# Designing a minibinder for a Salmonella secretion chaperone

The starting design is a 64-residue minibinder that lays two helices against a CesD/SycD/LcrH family type III secretion system chaperone from Salmonella enterica. All structures and binding outcomes here are a model's predictions, not laboratory observations.

Target: MINDDNAGLSGVDVDELIKAIHGGATLKTLNGISDEVMDELHNMAYAFYQNEKLDEAIALYRFLYIYDFYNAEYAMGIGAILQLKKQYDKAIDFYALAYALSRHDYRPMFYAGECNLMLGKLIQAKECFKIVKEESDEKSLTDKAEIYLNVINERCGDFKSDEEMKNVHGNE

Starting design: MSKEKADKILEEWREIAKKAFDIYINYKYSDYSEEEREYLKKIADKQIDEDIEDLRKKVYKELD

Predicted complex (target, then binder):
Amino acid sequence: MINDDNAGLSGVDVDELIKAIHGGATLKTLNGISDEVMDELHNMAYAFYQNEKLDEAIALYRFLYIYDFYNAEYAMGIGAILQLKKQYDKAIDFYALAYALSRHDYRPMFYAGECNLMLGKLIQAKECFKIVKEESDEKSLTDKAEIYLNVINERCGDFKSDEEMKNVHGNE
Amino acid sequence: MSKEKADKILEEWREIAKKAFDIYINYKYSDYSEEEREYLKKIADKQIDEDIEDLRKKVYKELD
Repeated sequence: MINDDNAGLSGVDVDELIKAIHGGATLKTLNGISDEVMDELHNMAYAFYQNEKLDEAIALYRFLYIYDFYNAEYAMGIGAILQLKKQYDKAIDFYALAYALSRHDYRPMFYAGECNLMLGKLIQAKECFKIVKEESDEKSLTDKAEIYLNVINERCGDFKSDEEMKNVHGNE
Repeated sequence: MSKEKADKILEEWREIAKKAFDIYINYKYSDYSEEEREYLKKIADKQIDEDIEDLRKKVYKELD
């Protein structure tokens, strides 16, 4: 197996192919793997994830994802595993997809904020945490987002405008 | 979408599916012999190849 399974199949590529087939139909609607086998795969993926067998976990979550694309939980799982593997730019792509597929779940936005912070993209991280703080109704999540915002603002106290912050980070 | 890009995506899907079922077979049938598990993997690989080729035909029809 080449190293591309750690690189991740982008949500844009999957969405384009699904739209090319039947305007949004997933592999699940086109091919019939039994619900029992799908449940077993999901249970195994979660068990591998809990035991920190991340390569096995992501391999199974990637299959679940391409088979049932519109299930935001699979995109979220891939993002979480990629974040643990420190592939932050790819994790952000899957968190963005999970956010788009779900409604009123701000956890992917919060985790995308963490990934942007690890990449040194302070403007993007601040924007993510601000959205969580202002729009989520989950107190524990907004409290965490506010902590990150305070840390970012303390580090960037000399940069009071979005223009000044953009100039610091340039073309990253 | 070009047919070349679609083919690349479909080949990635083929590899993803084969890897997933290799793991599934090793875990679920761990009490089978290695020869029996390899036979099951060959059956799964053949089914996956057929499914991917069926998808390719549908994708090509929509791209034409």

The binder's first helix makes most of the contacts. Ile9, Leu10 and Trp13 gather around target Leu17, while Ile16, Ala17, Ala20 and Phe21 surround target Phe63. Further along, Ile23 meets target Phe48 and Leu60, Tyr24 and Tyr27 touch target Met44, and Lys28 pairs with target Glu40. The second helix rests Leu55, Val59 and Glu62 against target Ile21.

Each candidate is built from and compared with the working design, the best so far. Residues belong to the binder unless marked as the target's.

## Tyr24Arg + Asp51Asn

What happens when Tyr24Arg and Asp51Asn shift the charge on both helices? The modelled interaction gets much weaker, with no reliable pose. Tyr24 had hydrogen-bonded to target Glu40 and packed against target Leu41 and Met44, whereas Asp51 only grazed target Asn31. Arginine could pair with glutamate, but may replace the ring's packing poorly.

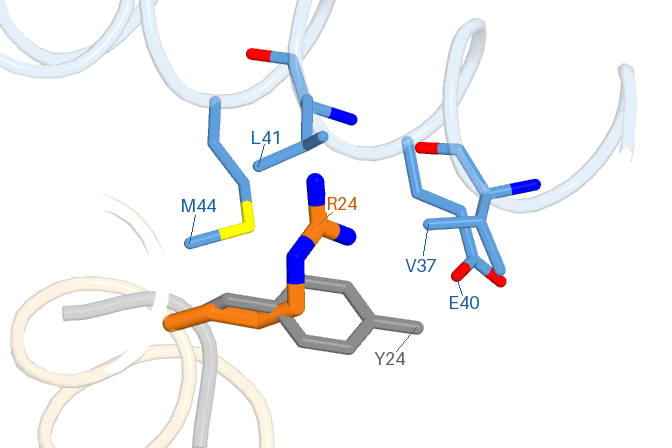
Tyr24Arg on the earlier pose near target Glu40, Leu41 and Met44, with the old side chain gray, the new one orange and target residues blue. Only one of the repeated predictions is pictured each time, with dashes for its possible hydrogen bonds; the text follows the consensus of the predictions, so the two can differ.

## Ala20Ser + Phe21Leu + Ile23Leu

How do the conservative-looking Ala20Ser, Phe21Leu and Ile23Leu fare? By the model, this candidate is far less likely to bind, and its placement is uncertain. Ala20 and Phe21 both touched target Phe63, and Ile23 met target Phe48, Glu56 and Leu60. Added polarity, a lost ring or different branching could each disturb this largely hydrophobic fit.

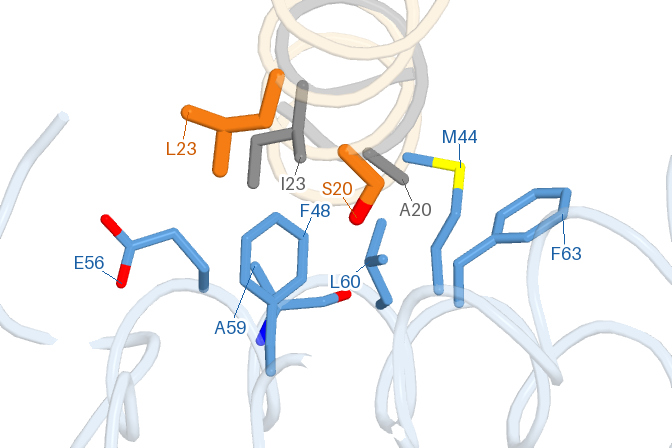
Ile23Leu and Ala20Ser on the earlier pose, near target Phe48, Leu60 and Phe63.

## Lys5Tyr + Ile23Gly

What do Lys5Tyr and Ile23Gly do to the first helix's hold? Predicted binding weakens sharply, and no convincing complex emerges. Tyrosine cannot make Lys5's salt bridges to target Asp13 and Glu16. Glycine leaves no side chain to meet target Phe48 and Leu60, and it tends to loosen helices.

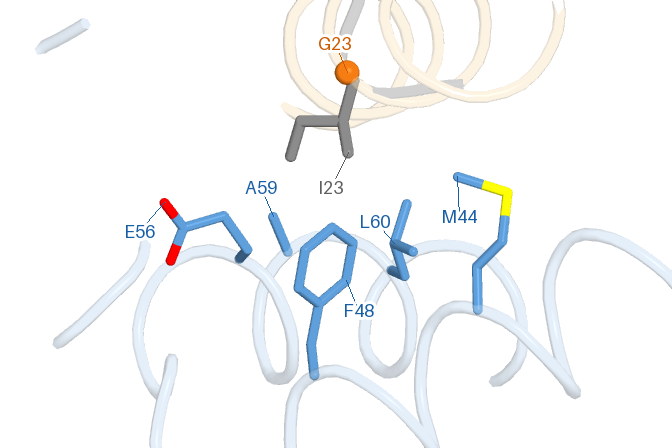
Ile23Gly on the earlier pose, facing target Phe48, Glu56 and Leu60.

## Trp13Ile + Glu62Arg

What follows when Trp13Ile trims a side chain and Glu62Arg reverses a charge? The modelled interaction gets much stronger, and this becomes the working design. Ile13 keeps tryptophan's contacts with target Val14, Leu27 and Ile66, gives up target Leu9 and Leu17, and reaches target Tyr67, as Ala17 now does too. Arg62 adds a hydrogen bond to the backbone of target Ala20.

The smaller residue may let the helix settle better, and arginine may suit an acidic target, but their shares cannot be separated.

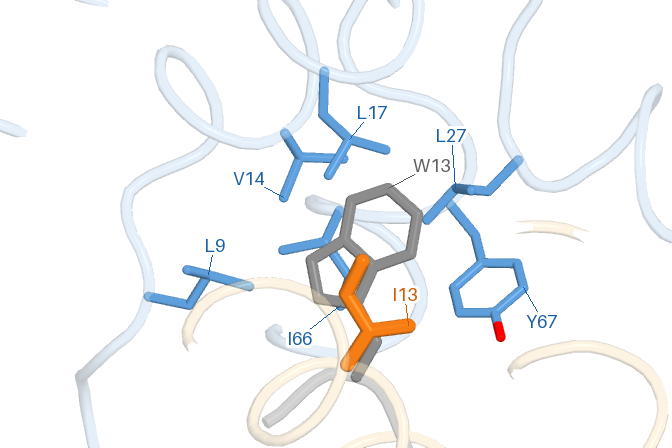
Trp13Ile among target Val14, Leu17, Leu27, Ile66 and Tyr67.

## Leu10Phe + Ala17Tyr + Val59Met

What comes of the extra bulk in Leu10Phe, Ala17Tyr and Val59Met? Binding becomes much less likely by the model, which finds no dependable pose. Leu10 and Val59 had shared target Leu17, and Ala17 lay against target Phe63 and Tyr67. Enlarging all three plausibly crowds the interface.

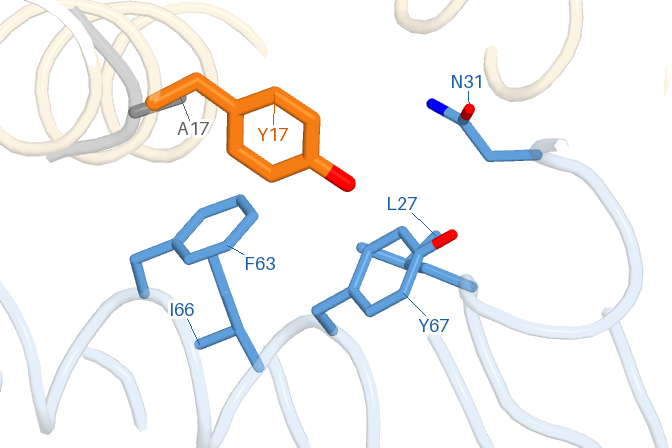
Ala17Tyr beside target Phe63, Ile66 and Tyr67.

## Tyr24Glu + Tyr27Asn

Can the polar residues of Tyr24Glu and Tyr27Asn stand in for two rings? The modelled interaction is far weaker, without a settled pose. Both tyrosines had covered target Met44. That hydrophobic cover is probably lost, and Glu24 would bring a negative charge toward target Glu40.

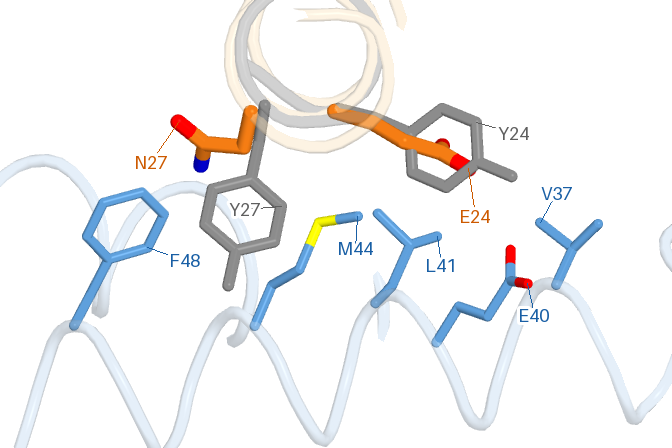
Tyr24Glu and Tyr27Asn on the earlier pose, near target Glu40, Met44 and Phe48.

## Ala20Phe + Tyr24Phe + Lys28Arg

How does the model judge Ala20Phe, Tyr24Phe and Lys28Arg? It finds binding far less likely and cannot place the binder reliably. Phe24 lacks the hydroxyl that bonded to target Glu40, although Arg28 keeps the charge needed for lysine's salt bridge there. Phe20 puts a ring where only a methyl met target Phe63, so crowding is another suspect.

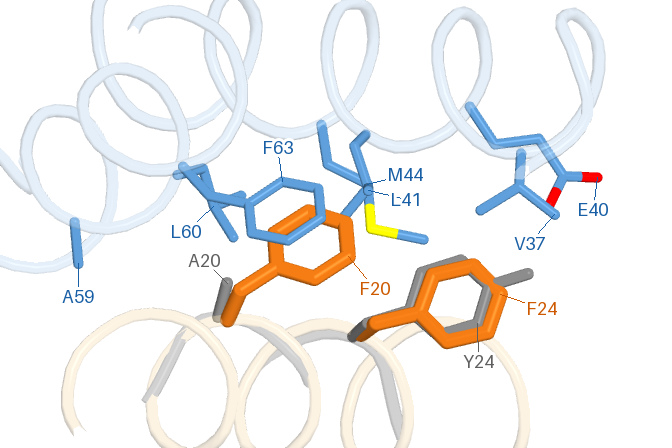
Tyr24Phe and Ala20Phe on the earlier pose, near target Glu40, Met44 and Phe63.

## Ile13Val + Arg62Pro

Where do Ile13Val and Arg62Pro lead? They give a much weaker modelled interaction and no trustworthy pose. Valine has less reach toward target Val14, Leu27, Ile66 and Tyr67. Proline cannot supply arginine's hydrogen bond to target Ala20 and may distort the end of the second helix.

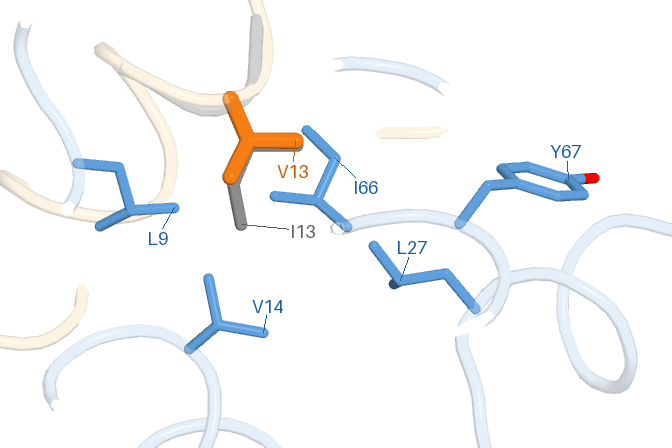
Ile13Val among target Val14, Leu27, Ile66 and Tyr67.

## Ile13Pro + Lys28Leu

And Ile13Pro with Lys28Leu? This candidate is much less likely to bind, by the model, and its position is unresolved. Proline interrupts helical hydrogen bonding just where Ile13 packed against target Leu27 and Ile66. Leucine removes the charge that paired with target Glu40. Either could explain the drop.

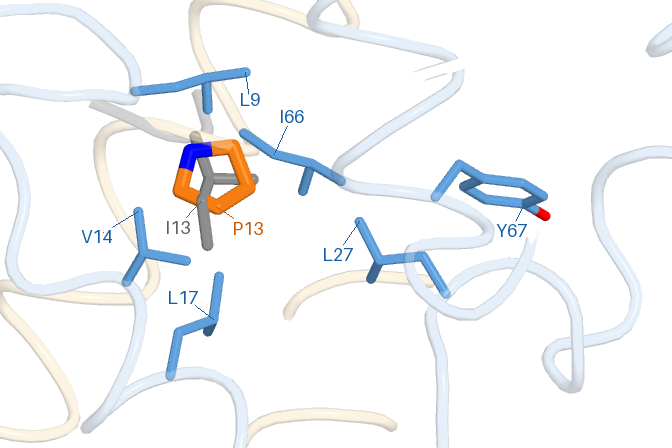
Ile13Pro near target Val14, Leu27, Ile66 and Tyr67.

## Val59Ala

What does Val59Ala do on its own? The modelled interaction gets stronger, and the change joins the working design. Valine touched target Leu17 and Ile21, while alanine touches only the latter. Elsewhere, Tyr27 gains target Phe48 and Lys5 loses its salt bridge to target Glu16.

The contacts alone do not explain the gain. Alanine favors helices more than valine does, and its size may let the binder seat more comfortably.

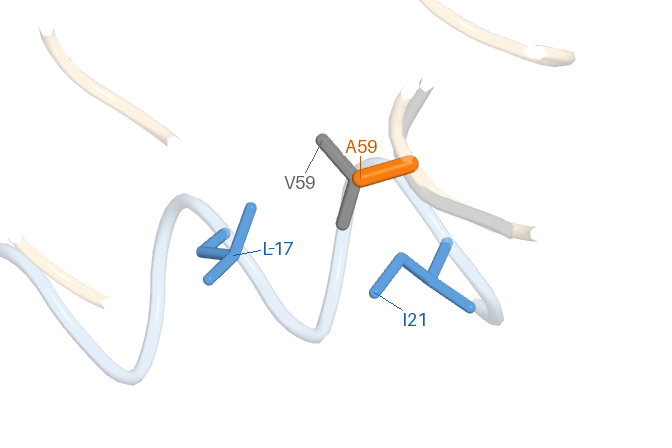
Val59Ala beside target Leu17 and Ile21.

## Ala20Gln + Tyr27Met

What is the effect of the flexible side chains in Ala20Gln and Tyr27Met? Predicted binding falls steeply, leaving no credible pose. Glutamine brings length and polarity to alanine's spot against target Phe63, which may have little spare room. Methionine stays hydrophobic but lacks the flat ring that met target Met44 and Phe48.

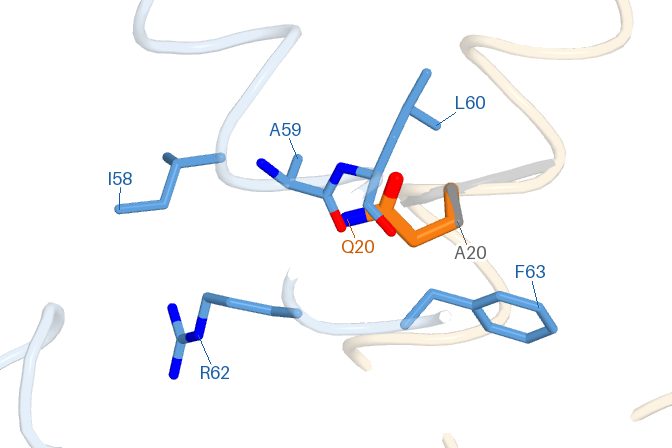
Ala20Gln on the earlier pose, near target Ala59, Leu60 and Phe63.

## Ile13Val + Ile16Phe + Ala20Val

How do Ile13Val, Ile16Phe and Ala20Val, all hydrophobic swaps, turn out? The modelled interaction gets far weaker, with no clear docking position. Ile16 had fitted among target Leu9, Arg62, Phe63 and Ile66, with Ala20 also against target Phe63. Enlarging both while shortening Ile13 probably spoils the match in shape.

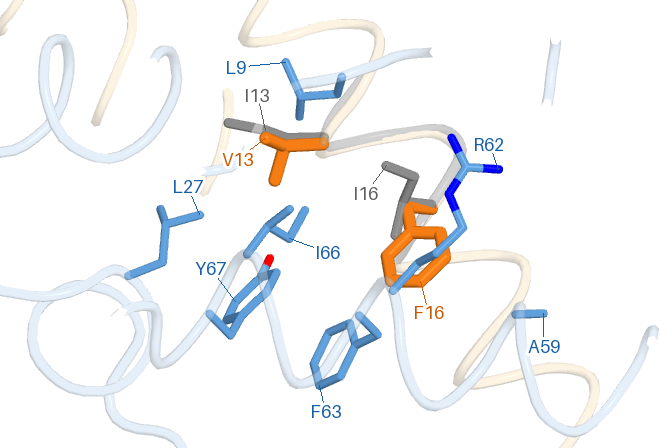
Ile16Phe and Ile13Val on the earlier pose, near target Leu9, Phe63, Ile66 and Tyr67.

## Leu10Tyr + Ile16Tyr

What about two new rings, from Leu10Tyr and Ile16Tyr? By the model, binding is far less likely and the pose is uncertain. Leu10 had rested on target Leu17, and Ile16 against target Phe63 and Ile66. As with the phenylalanines tried at these positions, rings may be too bulky, though neither site is tested alone.

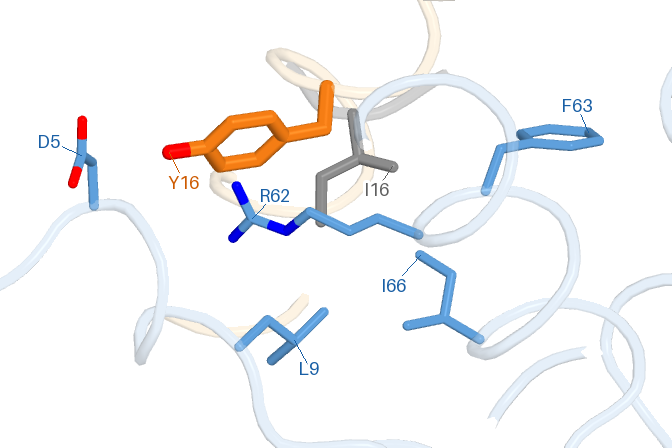
Ile16Tyr on the earlier pose, near target Leu9, Arg62, Phe63 and Ile66.

## Ala17Asp + Lys19Glu + Asp45Asn

How much do the charge changes Ala17Asp, Lys19Glu and Asp45Asn matter? The modelled interaction stays about the same, and the working design is kept. Asp17 loses alanine's contact with target Phe63 but hydrogen-bonds to target Tyr67. Glu19 touches target Ala59 as lysine did, and position 45 has no steady contact either way. Ile13 loses target Tyr67 and Phe21 loses target Val37, so gains and losses may cancel.

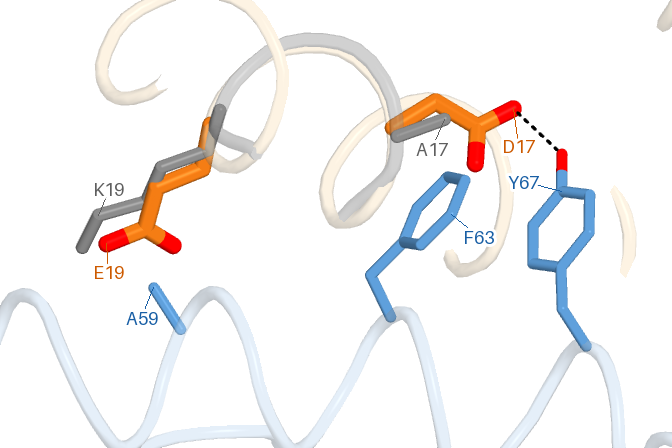
Ala17Asp and Lys19Glu near target Ala59, Phe63 and Tyr67.

## Lys5Phe + Ile23Val + Tyr24Ile

What results from Lys5Phe, Ile23Val and Tyr24Ile? The candidate is much less likely to bind, by the model. Phe5 merely packs against target Asp13, where lysine formed a salt bridge. Ile24 touches target Leu41 and Leu60 but loses target Met44 and the hydrogen bond to target Glu40. Ile13 also slips from target Val14 and Tyr67. Val23 retains isoleucine's partners, making the other changes likelier causes.

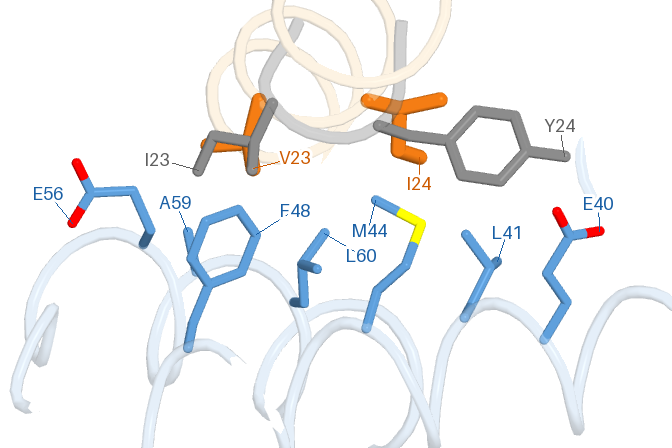
Ile23Val and Tyr24Ile near target Glu40, Leu41, Met44, Phe48 and Leu60.

## Ala17Ser + Phe21Tyr + Tyr24His

How do the more polar Ala17Ser, Phe21Tyr and Tyr24His compare? The modelled interaction gets weaker. Ser17 keeps target Phe63 and hydrogen-bonds to target Tyr67. Tyr21 also keeps target Phe63 but loses target Val37. His24 still packs against target Leu41 and Met44, without the bond to target Glu40. The retained ring may explain why this drop is milder than in other candidates changing position 24.

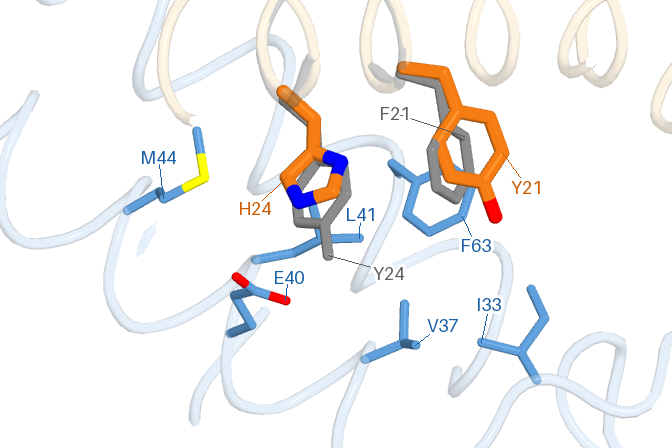
Tyr24His and Phe21Tyr near target Val37, Glu40, Leu41, Met44 and Phe63.

## Phe21Trp + Ile23Val + Asp54Asn

What do Phe21Trp, Ile23Val and Asp54Asn bring? By the model, binding becomes more likely, and all three enter the working design. Trp21 keeps target Val37 and Phe63 and extends to target Leu41, while Tyr24 adds packing against target Glu40. Val23 holds the same partners as isoleucine, and position 54 still has no steady contact. The broader ring is a plausible source of the gain, but it is not tested alone.

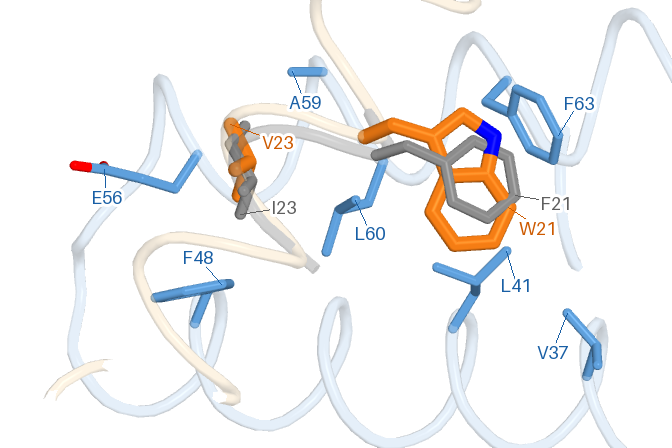
Ile23Val and Phe21Trp near target Val37, Leu41, Phe48, Leu60 and Phe63.

## What this target wants from a binder

The best design carries Trp13Ile + Phe21Trp + Ile23Val + Asp54Asn + Val59Ala + Glu62Arg. It is far more likely to bind than the starting design, by the model, and its interface is confidently predicted.

Final design: MSKEKADKILEEIREIAKKAWDVYINYKYSDYSEEEREYLKKIADKQIDEDIENLRKKAYKRLD

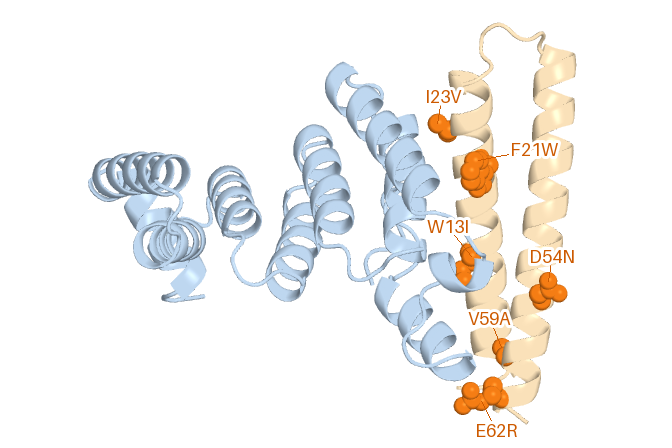
The final complex, with the target pale blue, the binder pale orange and side chains that differ from the start as orange spheres.

The predictions favor a hydrophobic first-helix face with carefully matched sizes. Isoleucines at 13 and 16 fit around target Ile66, Leu10 rests on target Leu17, and Ala20 lies against target Phe63. Position 17 accepts alanine or, in one combination, aspartate. Position 21 has room for tryptophan, spanning target Val37, Leu41 and Phe63, while valine or isoleucine at 23 meets target Phe48 and Leu60.

They also favor keeping the tyrosines at 24 and 27 over target Met44, with Tyr24's hydroxyl and Lys28 engaging target Glu40, and Lys5 near target Asp13 and Glu16. On the second helix, the preferred pairing is a small alanine at 59 and an arginine at 62 that reaches the target backbone around Ala20 and Ile21.

The predictions argue against rings at 10, 16 and 17, anything larger than alanine at 20, replacing Tyr24, and proline or glycine at helical contacts. These warnings come from combined changes, so each is less certain for an individual position.